The target is the AsnC/Lrp ligand binding domain-containing transcription regulator from unclassified Nitrososphaerota.

Target sequence: MSKAFVLLNCDIGSHDTIIDELLTFKGVSYAHKTHGVYDIIVMLELSSQQELRIGIEKIRRMDALRSSLTLIVTKE

Starting nanobody, numbered sequentially along the chain: QVQLVESGGGLVQAGGSLRLSCAASGRTSSLYAMGWFRQAQGKEREFVATIFLRSGYTYYTNSVKGRFTISRDDATNTVYLQMNSLKPEDTAIYYCAAVEDFEGKKPGEPGGYDYWGQGTQVTVSS

Structure prediction before any mutation:
Amino acid sequence: MSKAFVLLNCDIGSHDTIIDELLTFKGVSYAHKTHGVYDIIVMLELSSQQELRIGIEKIRRMDALRSSLTLIVTKE
Amino acid sequence: QVQLVESGGGLVQAGGSLRLSCAASGRTSSLYAMGWFRQAQGKEREFVATIFLRSGYTYYTNSVKGRFTISRDDATNTVYLQMNSLKPEDTAIYYCAAVEDFEGKKPGEPGGYDYWGQGTQVTVSS
Repeated sequence: MSKAFVLLNCDIGSHDTIIDELLTFKGVSYAHKTHGVYDIIVMLELSSQQELRIGIEKIRRMDALRSSLTLIVTKE
Repeated sequence: QVQLVESGGGLVQAGGSLRLSCAASGRTSSLYAMGWFRQAQGKEREFVATIFLRSGYTYYTNSVKGRFTISRDDATNTVYLQMNSLKPEDTAIYYCAAVEDFEGKKPGEPGGYDYWGQGTQVTVSS
């Protein structure tokens, strides 16, 4: 399985809708509100790097996002 | 504990409409989402629709998009499924389901839900 964390900033008042929509996406295991520089953390896990990239782009295209940062998990 | 009671099932001609209701009682303030599943004779239970109670976000299986609408009446703790343009393949027992926390499970999976109603039969004749 290929994994990534995606950190999101979103418009005020959109956190719950964004999280609930994310839970319907293929490969999204968890989506949580956070405090700090970013508003939401998403864990994405898919069967290949190609599917992972597609999943990340689907998240990035969501409405009401102001910014995102993707952290791809490396294996040791 | 939460109890779910479905109503509104019945026999309807193809192309017709029907509205299902699911009344929730008990500790309903803890619920995160409510939804509908269905089971046709000889088949496994399949996802139909979910409404997320804090955001109002709705999610549907592809075969019912544009025909079915899930909604909630906050005042009565009741969730509805408006079914339009019904087809014979929509014939099934329809179950209401509810969950307090998916905990990594998906809204489209029956295993993600904690509470279930007893079901209401919908039969669509050609």

All structures and binding outcomes here are computed predictions, and none comes from an assay.

Is Y32F/Y57R/K106L affinity-enhancing, affinity-reducing or affinity-neutral? Strongly affinity-reducing, by prediction. In the template, the starting design, Y32 hydrogen-bonds to target D20, Y57 rests against target D20 and E21, and K106 hydrogen-bonds to the target backbone at L23, F25 and V28. Phenylalanine and leucine cannot make those bonds, and the candidate has no reliable pose.

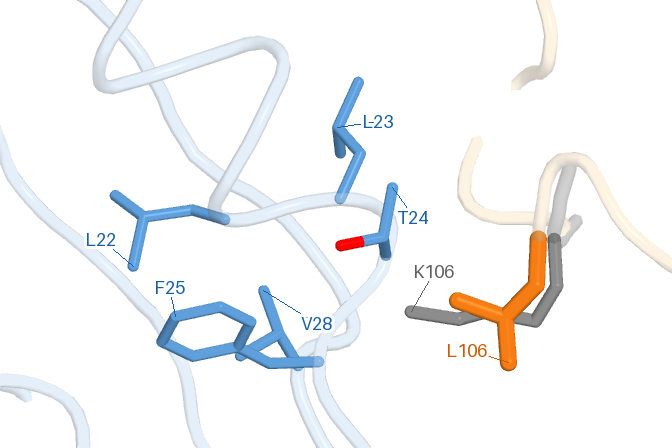
K106L overlaid on the template's pose near target L23, F25 and V28, with the old side chain gray, the new one orange and the target blue. Each close-up shows one of several predicted models, with close polar atoms joined by dashes; the discussion ignores those that don't recur across predictions.

Does Y32K/F52E/G104E make the nanobody bind better? No, it is predicted to bind far worse, with no dependable placement. Binder F52 in CDR2 normally lies against target D20 and T24, so glutamate there may be repelled by D20. The candidate also replaces Y32, which clouds the cause.

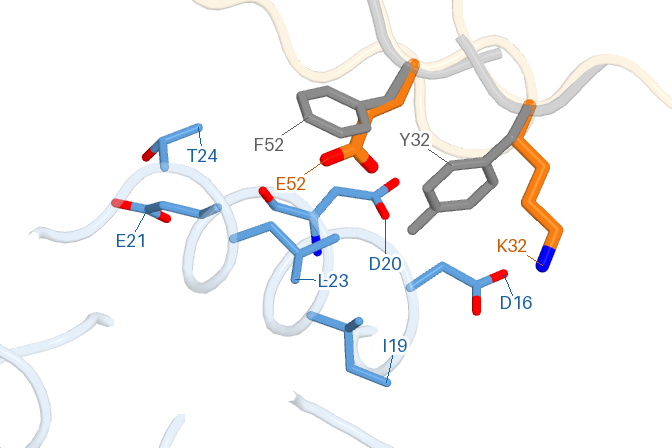
F52E and Y32K overlaid on the template's pose near target D20, L23 and T24.

How does Y32H/F52Y/Y59K compare with the template? Its predicted affinity falls far short. Binder Y32, F52 and Y59 together cover D20, L23 and T24 on a target helix. Even with rings kept at 32 and 52, the docking becomes uncertain, and no single substitution can be blamed.

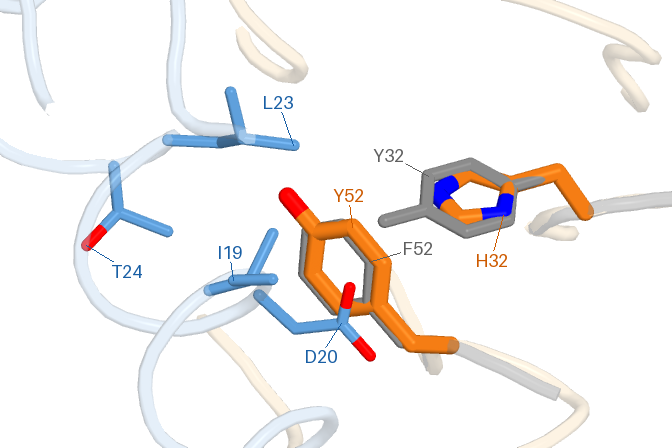
F52Y and Y32H overlaid on the template's pose near target D20, L23 and T24.

Would F52Y/Y57Q/K106R hurt the nanobody's grip? Yes, it is expected to weaken it greatly, leaving no convincing pose. Both CDR2 substitutions add polarity where aromatic rings lie against the helix. In CDR3, arginine keeps the charge of K106, but its broader tip may fit the target backbone poorly.

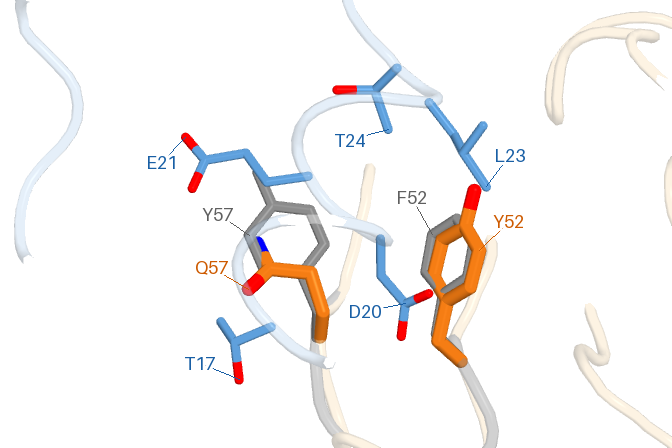
Y57Q and F52Y overlaid on the template's pose near target D20, E21 and T24.

Is binding lost with R54K/G104Q/P107F? Yes, predicted binding declines. Binder R54 forms salt bridges with target D16 and D20, whereas lysine reaches only D16 and sits near the target's positively charged K33. Q104 only grazes target S29, and F107 touches target T24 where proline touched L23. Binder K106 also loses its bonds to L23 and F25, and S55 its contact with T17, so the damage may be spread out.

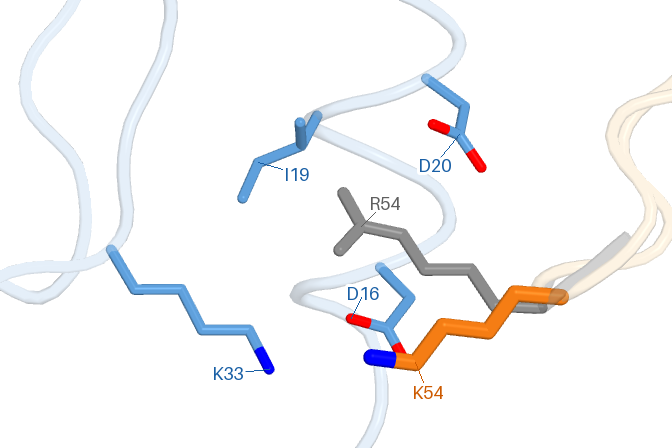
R54K beside target D16, D20 and K33.

How would you categorise F52L/K106F/P107R? As sharply affinity-reducing in the prediction, with no settled pose. The candidate shrinks binder F52, removes the K106 amine that bonds to the target backbone, and puts a charge where P107 meets the hydrophobic target L23. Any of these could contribute.

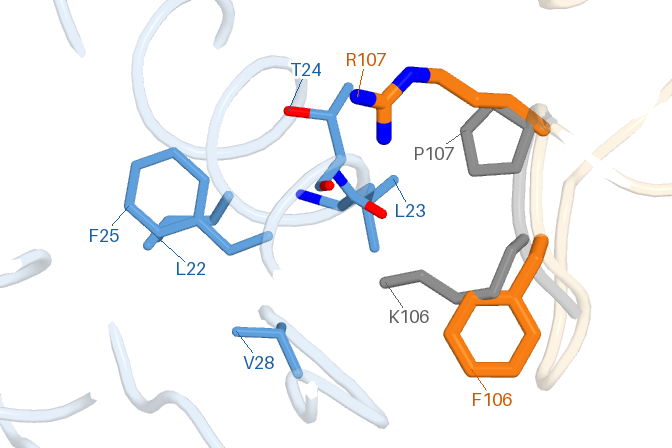
K106F and P107R overlaid on the template's pose near target L23, F25 and V28.

Does Y57A improve binding? No, predicted binding is much worse. The binder's tyrosine lies against target D20 and E21, while alanine makes no lasting contact with the target. This lone substitution suggests that the position needs more than a methyl group to reach the helix.

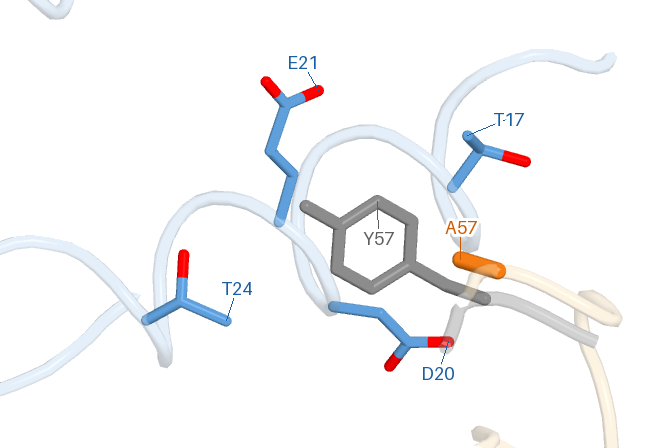
Y57A beside target T17, D20 and E21.

How does S55R/Y59H/G104Q measure up against the template? It falls well short in predicted affinity and cannot be placed reliably. Binder S55 tucks against target D16 and T17 and hydrogen-bonds to D20. Arginine suits the local charge but may be too large, though altering Y59 over target T24, or G104, could also matter.

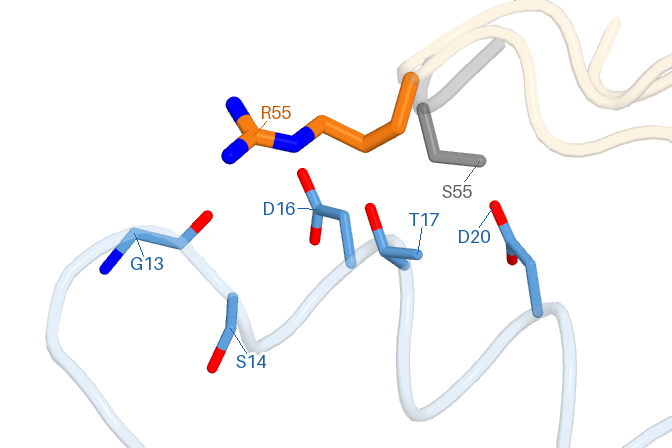
S55R overlaid on the template's pose near target D16, T17 and D20.

Would Y32F hurt the grip on the target? Yes, it is predicted to weaken it severely, and the pose becomes uncertain. Phenylalanine keeps the ring that meets target L23 and lacks only the hydroxyl. The hydrogen bond to target D20 therefore looks essential, and its loss could by itself explain the first candidate's result.

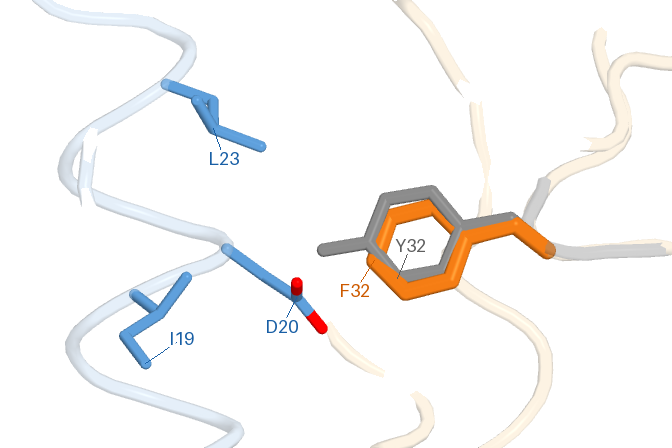
Y32F overlaid on the template's pose near target I19, D20 and L23.

Is binding lost with Y32G/S55L/P107G? Yes, it drops steeply in the prediction, with no trustworthy pose. Binder positions 32 and 55 both give up hydroxyls that bond to target D20. The glycines also remove side chains covering target L23 and may loosen their loops.

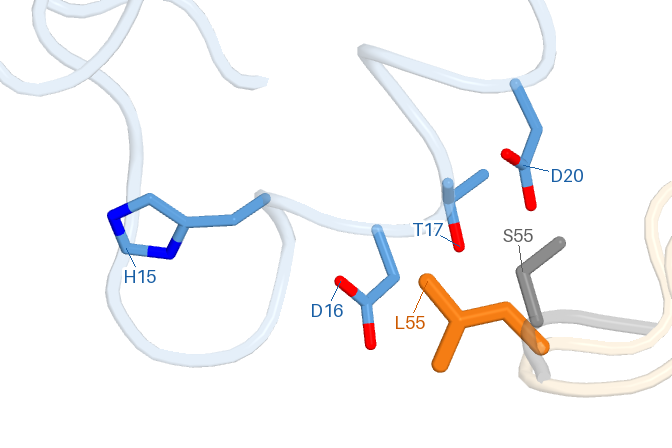
S55L overlaid on the template's pose near target D16, T17 and D20.

Is G104H affinity-enhancing, affinity-reducing or affinity-neutral? Affinity-enhancing, as modelled. Glycine at this CDR3 position only skims S29 and Y30 on a target strand. Histidine packs against Y30, its backbone hydrogen-bonds to that of S29, and neighbouring binder E103 gains a hydrogen bond to target H32. The ring probably helps seat the loop along the strand. This candidate becomes the template.

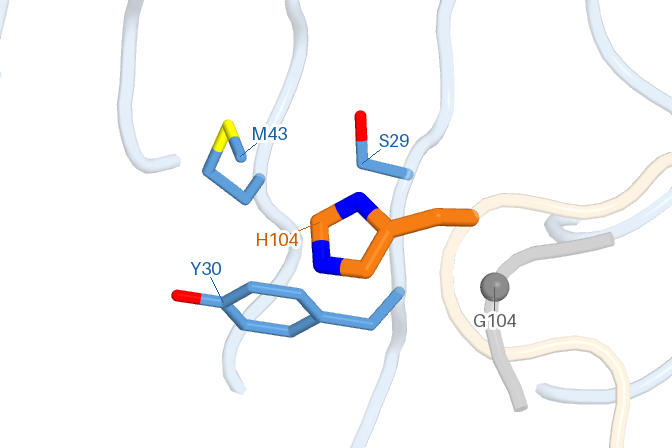
G104H beside target S29, Y30 and M43.

Does F52L/F102L/K106Y make the nanobody bind better? No, it is predicted to bind worse. Binder L52 keeps contact with target D20 but loses L23 and T24, while L102 still touches L23 as phenylalanine did. Y106 leans on target F25 and K26 without lysine's backbone bonds, and the bond from binder E103 to target H32 disappears. New helix contacts from binder S55 and Y57 apparently do not compensate.

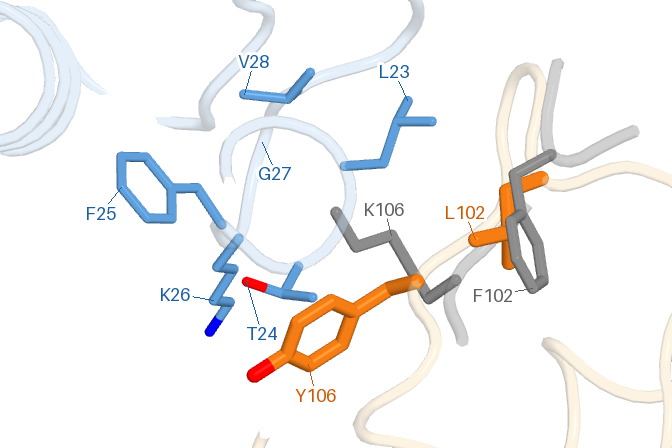
K106Y and F102L beside target L23, F25, K26 and V28.

How does Y57V/E103D/G108D compare with the template? It outperforms it in predicted affinity. Binder V57 keeps tyrosine's contacts with target D20 and E21 and adds T17, while S55 now packs against D20. Position 57 thus needs no ring, and branched valine seems to supply the bulk alanine lacks. Shorter D103 loses the bond to target H32, and position 108 stays out of steady contact. The credit cannot be divided, and all three substitutions enter the template.

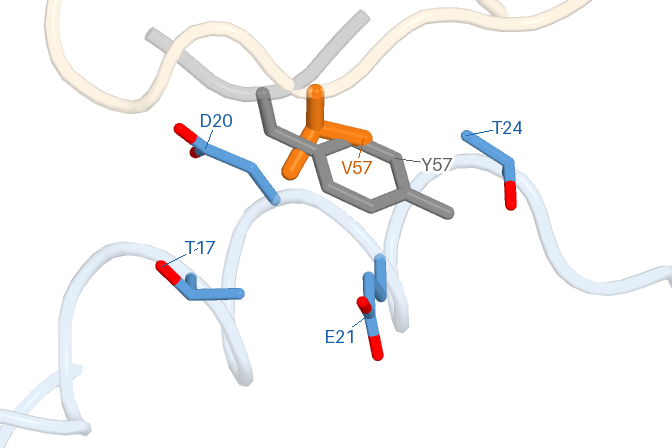
Y57V beside target T17, D20 and E21.

Would K106Q/P107V/G111S hurt the grip? No, it is expected to improve it. Binder Q106 keeps lysine's bond to the target backbone at V28 but not at F25, so a positive charge is not required here. V107 covers target L23 as proline did, and position 111 still makes no stable contact. Binder D103 now bonds to target H32, and H104 adds a bond to S29, suggesting that CDR3 settles better along the strand. The substitutions carry forward together.

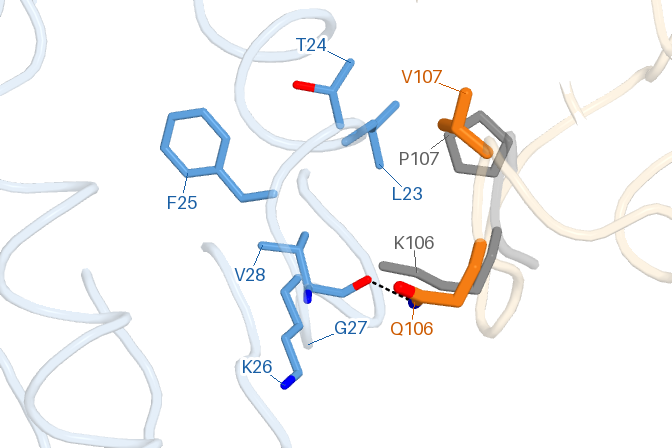
K106Q and P107V beside target L23, F25 and V28.

Is binding lost with Y32F/S55Y/D103N? Yes, predicted binding falls heavily, and no clear pose emerges. The candidate removes the Y32 hydroxyl, may crowd target D16 and D20 with a ring at 55, and alters the binder's partner for target H32. Y32F alone was very damaging earlier, so little can be concluded about the other two.

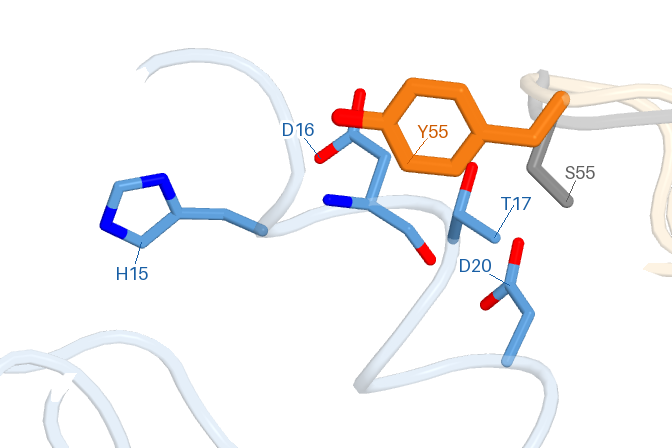
S55Y overlaid on the template's pose near target D16, T17 and D20.

How would you categorise Y32L/R54F/V107T? As strongly affinity-reducing by prediction, without a credible pose. Leucine cannot replace the binder's Y32 bond to target D20, and phenylalanine cannot form the R54 salt bridges to D16 and D20. Those losses probably outweigh the added polarity of threonine beside target L23.

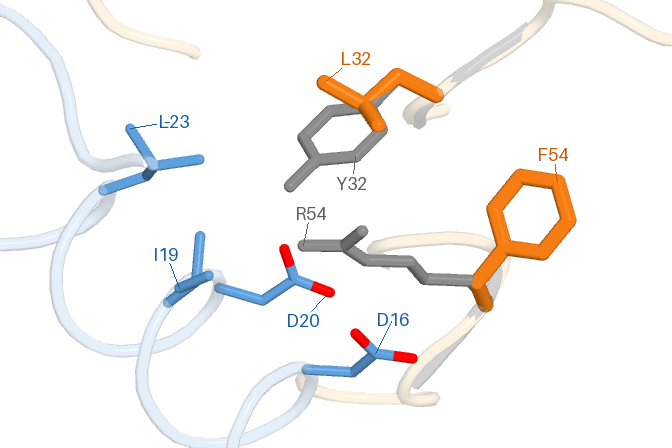
R54F and Y32L overlaid on the template's pose near target D16, D20 and L23.

The best design overall carries Y57V/E103D/G104H/K106Q/P107V/G108D/G111S. It is predicted to bind far better than the start, with a confidently modelled interface.

Final sequence: QVQLVESGGGLVQAGGSLRLSCAASGRTSSLYAMGWFRQAQGKEREFVATIFLRSGVTYYTNSVKGRFTISRDDATNTVYLQMNSLKPEDTAIYYCAAVEDFDHKQVDEPSGYDYWGQGTQVTVSS

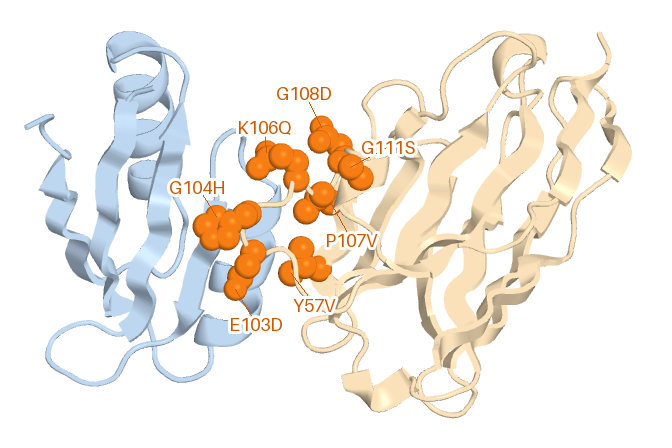
The final complex, with the target pale blue, the binder pale orange and side chains that differ from the start as orange spheres.

What does this target want from a binder? The predictions favor surrounding target D20 with polar partners: tyrosine at binder 32, serine at 55, and arginine at 54, which also reaches D16. The evidence is firmest for the Y32 hydroxyl. The rest of the helix suits packing side chains, with binder F52 and Y59 over T24, F102 and V107 over L23, and V57 over T17 and E21.

Along the target's loop and strand, the predictions favor a hydrogen-bond donor such as glutamine at binder 106 for the V28 backbone, histidine at 104 for S29 and Y30, and an acidic residue at 103 for H32. They argue against removing the Y32 hydroxyl or trimming 57 to alanine. Replacing F52 or R54, enlarging S55, and putting hydrophobic residues at 106 also look unfavorable, though these appear only alongside other substitutions.